Student: The target is the bacterial toxin HigB-2: MKSVFVESTIFEKYRDEYLSDEEYRLFQAELMLNPKLGDVIQGTGGLRKIRVASKGKGKRGGSRIIYYFLDEKRRFYLLTIYGKNEMSDLNANQRKQLMAFMEAWRNEQS

The starting nanobody is: EVQLVESGGGVVQPGGSLRLSCVASRITYGVMLMAWYRQTPGNQRDWLATIDFLDRTKYADSVKGRFTVSRDNAKNTVYLQMNSLRPEDTALYYCRDDFFDYWGQGTLVTVSS

Modelled complex:
Amino acid sequence: MKSVFVESTIFEKYRDEYLSDEEYRLFQAELMLNPKLGDVIQGTGGLRKIRVASKGKGKRGGSRIIYYFLDEKRRFYLLTIYGKNEMSDLNANQRKQLMAFMEAWRNEQS
Amino acid sequence: EVQLVESGGGVVQPGGSLRLSCVASRITYGVMLMAWYRQTPGNQRDWLATIDFLDRTKYADSVKGRFTVSRDNAKNTVYLQMNSLRPEDTALYYCRDDFFDYWGQGTLVTVSS
């Protein structure tokens, strides 16, 4: 129960390209106050997308973070980060696969 | 439980190419957050490449432009295409399921003249 934020490898490797250390700390604090601030991505087993102001840009021009909040452990899993218009939205097949992935993963957390 | 099995390693001359495979067994949902690492004797594992569920990729500077990671979720498989191989690429190569934190047993790549 020590790590409140768990970063995926791709999030860890990309983070500094999108967020300064201070911007990252502010983002973390904002999520801790309101874990469900990000918009639910339908059909993915609870993944959320949040827009973050970054590197001199407002929220609309900044970064997107996809995350999961594991409520029973009060832990955030930061899965990926990208800029505006860098990535397409999840398609139906991707959402179906993520749903199954998240269900299996949650079962292992019990 | 997920099991990861790497294959495709072998002996190749400098400048050659190899394609490694990492098959995830006992799952039906595909491989979502995967990474490749390598290790030489007496050293820690070095991160090489990663791919996420949006097909976003990242590469270590040492392999950028020479290695390509890709995914085929119908086969629960992640690939590492290695081109322009050098003697310093000689290592035991591992895949890792980044989110579940499972590792394969590794496949050996030897690049020698």

How does it sit?

Tutor: All structures and binding outcomes here are predictions, with no measured affinity behind them. Numbering runs sequentially along each chain. The binder's CDR1 and CDR3 lie against the target helix bearing Phe101 and Trp105, with CDR3 also reaching target Thr9. CDR2 covers target Ile10, Tyr14 and the strand and loop from Leu79 to Leu90. Each step mutates the binder and is compared with the incumbent, the best design so far.

Student: The first step is Asp98Gln, in CDR3. The aspartate packs against target Thr9 and hydrogen-bonds to its side chain and backbone. What happens?

Tutor: Predicted affinity falls, so the starting design stays. Glutamine keeps both hydrogen bonds but loses the packing, suggesting that the shorter, charged side chain fits better.

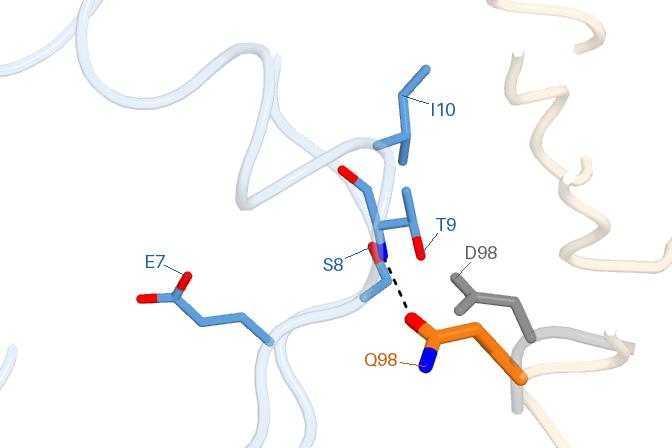
Asp98Gln beside target Thr9 and Ile10, with the old side chain gray, the new one orange and target residues blue. These views use one predicted model apiece and draw its polar contacts as dashes; the text counts only contacts that most of the models share.

Student: What about Met32Gln, in CDR1? The methionine rests on target Gln97, Leu98 and Phe101.

Tutor: That is predicted to be advantageous and becomes the incumbent. Glutamine retains only Leu98 and Phe101. A polar tip may suit a partly exposed position, but the contacts don't explain the gain.

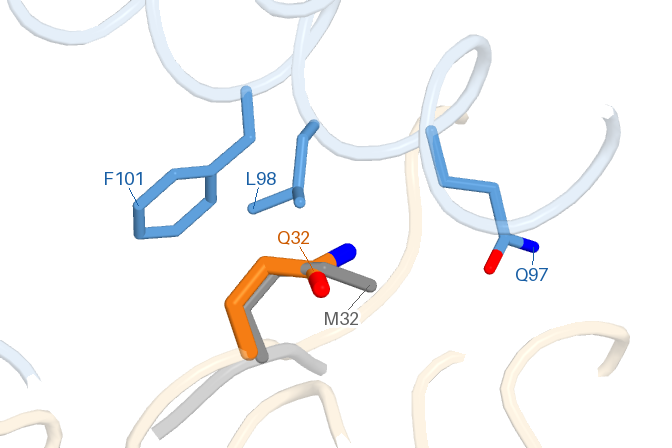
Met32Gln with target Gln97, Leu98 and Phe101.

Student: Next comes Arg56Tyr + Arg96Asp. In CDR2, Arg56 packs on target Ile10, Tyr14, Tyr18, Tyr82 and Met87, hydrogen-bonds to Tyr18 and the Ile81 backbone, and forms a salt bridge with Glu86. In CDR3, Arg96 only grazes target Thr9.

Tutor: The pair is predicted to be damaging and is dropped. Tyr56 finds backbone hydrogen bonds to target Tyr14, Glu86 and Met87, but the salt bridge and the Tyr18 and Ile81 bonds vanish. Asp96 has no stable partner. Losing the Arg56 network is the likelier cause, though neither mutation is isolated.

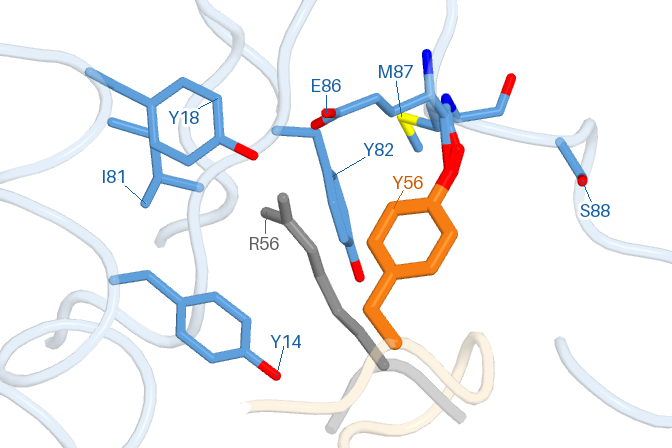
Arg56Tyr among target Tyr14, Tyr18, Tyr82, Glu86 and Met87.

Student: And Leu54Asn + Phe100Tyr? Leu54, in CDR2, touches target Tyr82, Met87 and Leu90. Phe100, in CDR3, lies on target Phe101, Ala104, Trp105 and Glu108.

Tutor: Predicted affinity rises, and both are carried forward. Asn54 keeps target Met87 and Leu90 and adds hydrogen bonds to Gln94 and the Ser88 backbone. Tyr100 keeps its predecessor's partners except Ala104. An amide plausibly suits the polar groups around that target loop, but the credit belongs to the pair.

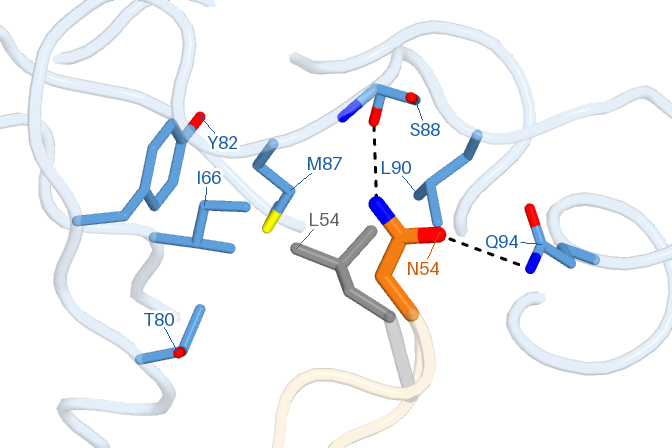
Leu54Asn near target Met87, Ser88, Leu90 and Gln94.

Student: How does Thr50Asp + Tyr100Val fare? Thr50, in CDR2, sits against target Thr9 and Ile10, and Tyr100 against target Phe101, Trp105 and Glu108.

Tutor: It is predicted to be severely damaging, so the incumbent stands. Asp50 gains a salt bridge with target Lys13 but leaves Thr9, while Val100 no longer reaches target Glu108. The new charge pair apparently cannot repay the lost packing.

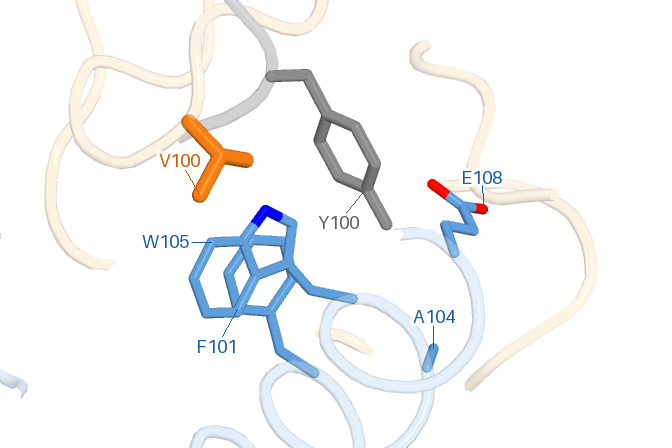
Tyr100Val facing target Phe101, Trp105 and Glu108.

Student: Then Asp97Asn, in CDR3, where the aspartate just brushes target Phe101?

Tutor: This mutation is predicted to be advantageous and joins the incumbent. Asparagine also makes little contact. Elsewhere, binder Ile27 gains packing on target Ala104 and Trp105, and the backbone of binder Glu1 bonds to target Glu108. Removing a charge near this hydrophobic face may help neighboring residues settle.

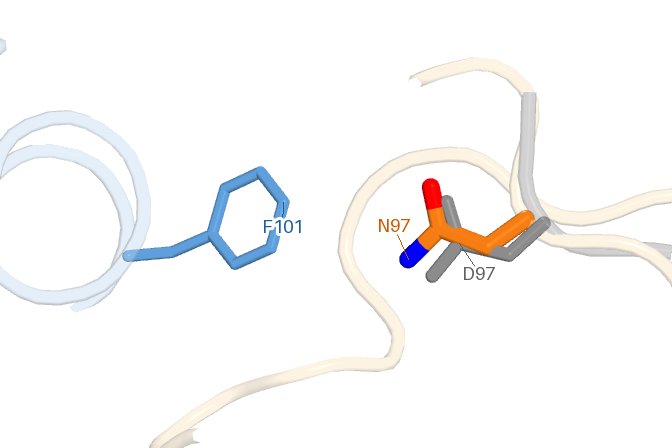
Asp97Asn near target Phe101.

Student: Gly30, in CDR1, also scarcely touches target Phe101. What does Gly30Tyr do?

Tutor: It lowers predicted affinity and is discarded. The ring makes hardly any contact, and binder Ile27 loses target Phe101 and Trp105. Perhaps the loop needs glycine's flexibility.

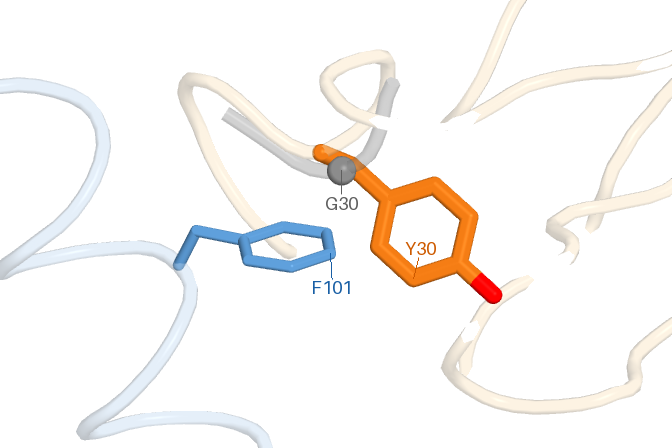
Gly30Tyr near target Phe101.

Student: What of Asp98Ala? The aspartate now packs on target Ser8 and Thr9, still with its hydrogen bonds to Thr9.

Tutor: Predicted affinity falls sharply, so aspartate stays. Alanine touches target Thr9 and Ile10 but can hydrogen-bond only through its backbone. Together with the milder loss for glutamine, this suggests that both side-chain hydrogen bonding and a compact fit matter.

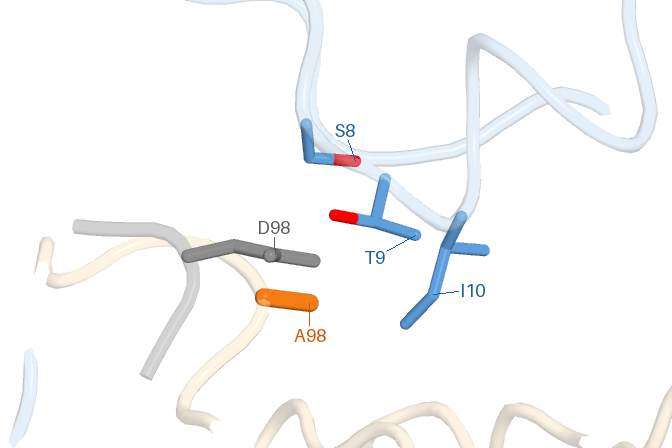
Asp98Ala beside target Ser8, Thr9 and Ile10.

Student: And Thr50Met, replacing the threonine that rests on target Thr9 and Ile10?

Tutor: The prediction is strongly damaging, and the incumbent holds. Methionine keeps both partners and adds target Lys13 and Tyr14, yet binder Leu33 loses target Ser8. The longer side chain may shift the two surfaces; more contact need not mean a better fit.

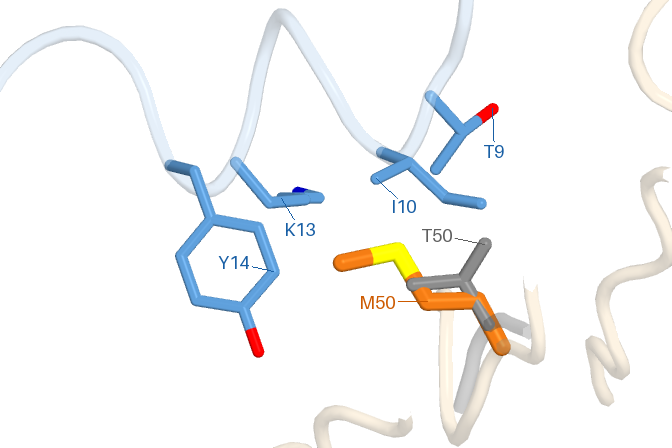
Thr50Met with target Thr9, Ile10, Lys13 and Tyr14.

Student: Now Tyr29Phe + Tyr100Phe. Tyr29, in CDR1, packs on target Gln97 and Ala100. Tyr100 covers target Phe101, Trp105 and Glu108, and in this incumbent hydrogen-bonds to Glu108.

Tutor: Predicted affinity drops steeply, so both tyrosines remain. Phe29 moves onto target Leu98 and Phe101 while keeping Gln97. Phe100 loses target Glu108, although binder Tyr102 picks up a bond to it. One or both hydroxyls probably help position these rings.

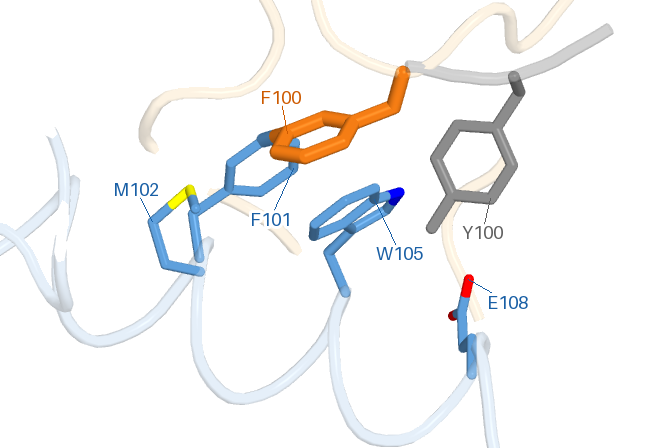
Tyr100Phe with target Phe101, Met102, Trp105 and Glu108.

Student: How about Asp52Ser, in CDR2? The aspartate contacts target Ile10 and Thr80 and hydrogen-bonds to Thr80.

Tutor: It is predicted to be damaging and is left behind. Serine keeps only target Ile10, presumably because it is too short to reach Thr80.

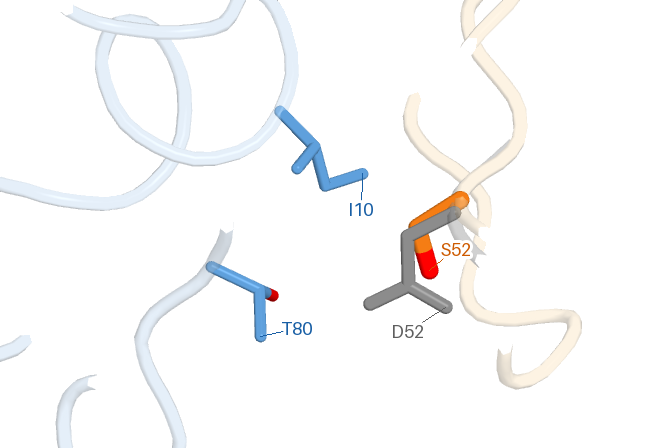
Asp52Ser with target Ile10 and Thr80.

Student: Next is Asp52Arg + Phe99Glu. Asp52 has those same partners. Phe99, in CDR3, nestles among target Leu79, Phe101, Met102 and Trp105, with a backbone hydrogen bond to Trp105.

Tutor: Predicted affinity plunges, and the incumbent is kept. The variant cannot be placed reliably on the target, so its contacts are unknown. Glutamate would put a charge in a hydrophobic patch, and arginine could crowd the space by target Thr80. Either might be responsible.

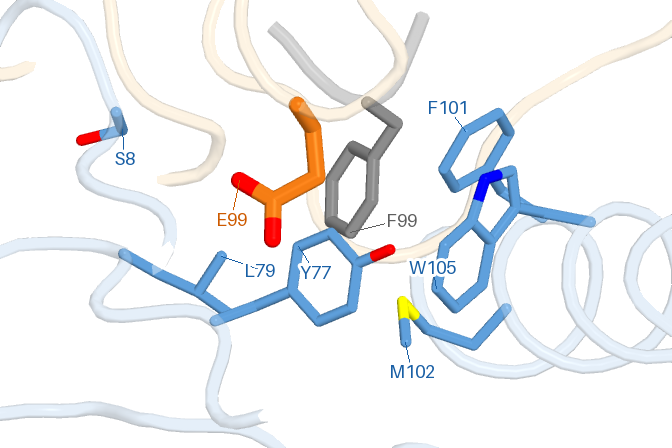
Phe99Glu laid onto the incumbent's pose, near target Leu79, Phe101, Met102 and Trp105.

Student: What about Thr50Asn, again starting from threonine on target Thr9 and Ile10?

Tutor: This is predicted to be very damaging, so threonine stays. Asparagine holds target Ile10 but loses Thr9, as aspartate does. Considering methionine too, the site seems to favor threonine's small, branched shape.

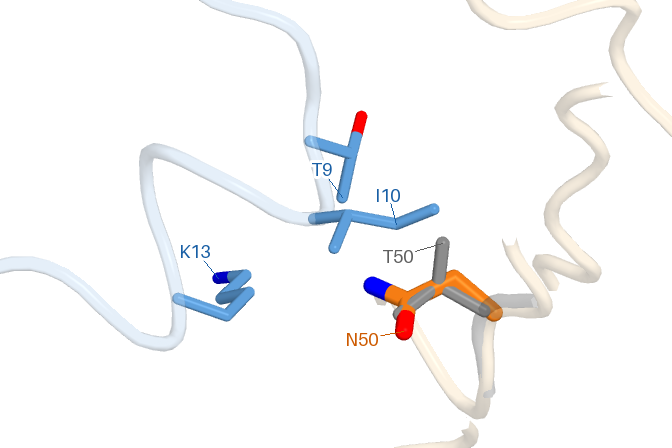
Thr50Asn with target Thr9, Ile10 and Lys13.

Student: And Phe53Leu + Tyr100Phe? Phe53, in CDR2, is surrounded by target Leu47, Ile66, Leu79, Thr80, Leu90 and Leu98. Tyr100 packs on target Phe101, Trp105 and Glu108, bonding to the last.

Tutor: A large fall in affinity is predicted, and neither is kept. Of that pocket, Leu53 touches only target Leu90 and Leu98, while its backbone bonds to Gln94. Phe100 gains target Met102 but loses Glu108. An underfilled pocket and the missing hydroxyl could both contribute.

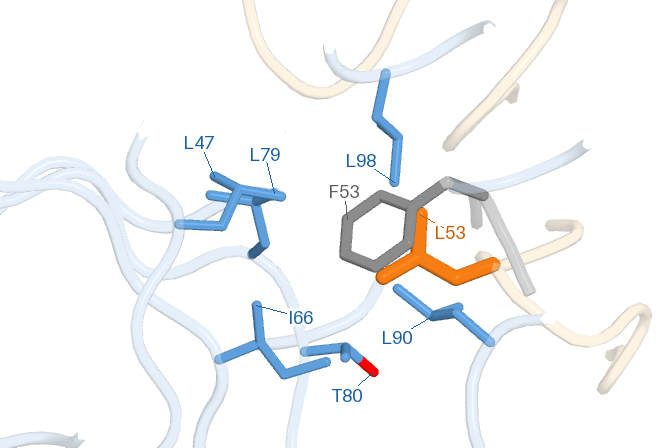
Phe53Leu among target Leu47, Ile66, Leu79, Thr80, Leu90 and Leu98.

Student: What follows from Leu33Phe + Phe53Asn? Leu33, in CDR1, touches target Ser8 and Leu79, and Phe53 occupies that same pocket.

Tutor: Predicted affinity falls, leaving the incumbent in place. Asn53 retains only target Leu98, while Phe33 spreads over target Leu79, Leu98 and Phe101. The new ring may partly make up for the one removed, but the two effects cannot be separated.

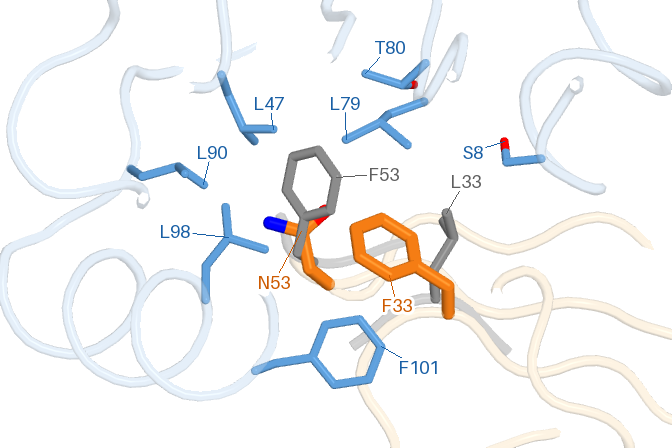
Leu33Phe + Phe53Asn near target Leu79, Leu90, Leu98 and Phe101.

Student: And Thr57Phe + Tyr100Met? Thr57, in CDR2, hydrogen-bonds through its backbone to target Tyr14. Tyr100 still lies on target Phe101 and Trp105 and bonds to Glu108.

Tutor: The combination is predicted to be damaging and is not adopted. Phe57 preserves the backbone bond and adds nothing. Met100 keeps target Phe101 and Trp105 but loses Glu108, a plausible cost, although the other mutation could share the blame.

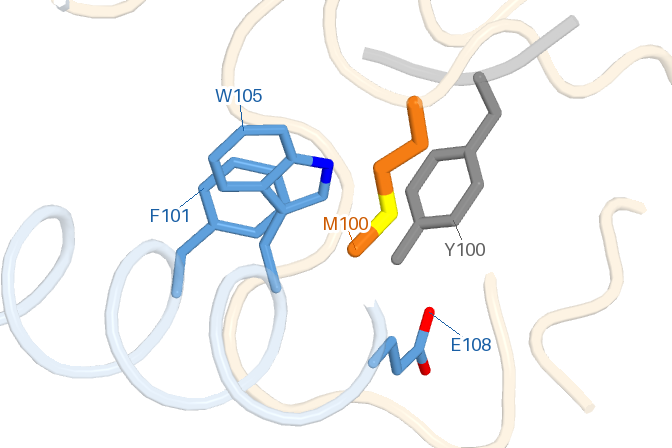
Tyr100Met facing target Phe101, Trp105 and Glu108.

Student: Which design is best overall?

Tutor: The one carrying Met32Gln + Leu54Asn + Asp97Asn + Phe100Tyr. Its interface is modelled with confidence, and its predicted affinity is far above that of the start.

Its sequence is: EVQLVESGGGVVQPGGSLRLSCVASRITYGVQLMAWYRQTPGNQRDWLATIDFNDRTKYADSVKGRFTVSRDNAKNTVYLQMNSLRPEDTALYYCRNDFYDYWGQGTLVTVSS

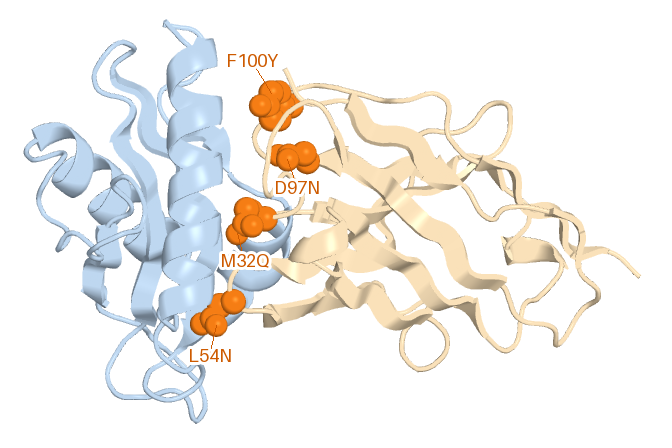
The whole final complex, with the target pale blue, the binder pale orange and side chains that differ from the start as orange spheres.

Student: So what does this target want from a binder?

Tutor: The predictions favor aromatic rings on its hydrophobic surfaces: binder Phe53 in the pocket around target Ile66, Leu79 and Leu98, and binder Phe99 and Tyr100 against target Phe101 and Trp105. The tyrosine can also bond to target Glu108. These positions change only in paired mutations, so their individual worth is inferred.

Single mutations give firmer support to short, well-fitted side chains: binder Asp98 bonding to target Thr9, binder Asp52 bonding to target Thr80, and binder Thr50 against target Thr9 and Ile10. They also favor neutral amides at binder positions 32 and 97. With less certainty, the predictions favor binder Asn54 near target Ser88 and Gln94, and binder Arg56 paired with target Glu86.

They argue against bulk at binder positions 30 and 50, shortening the aspartates at 52 and 98, and probably against a smaller side chain at 53 or a charge at 99. An extra contact or salt bridge is not enough if the surrounding fit suffers.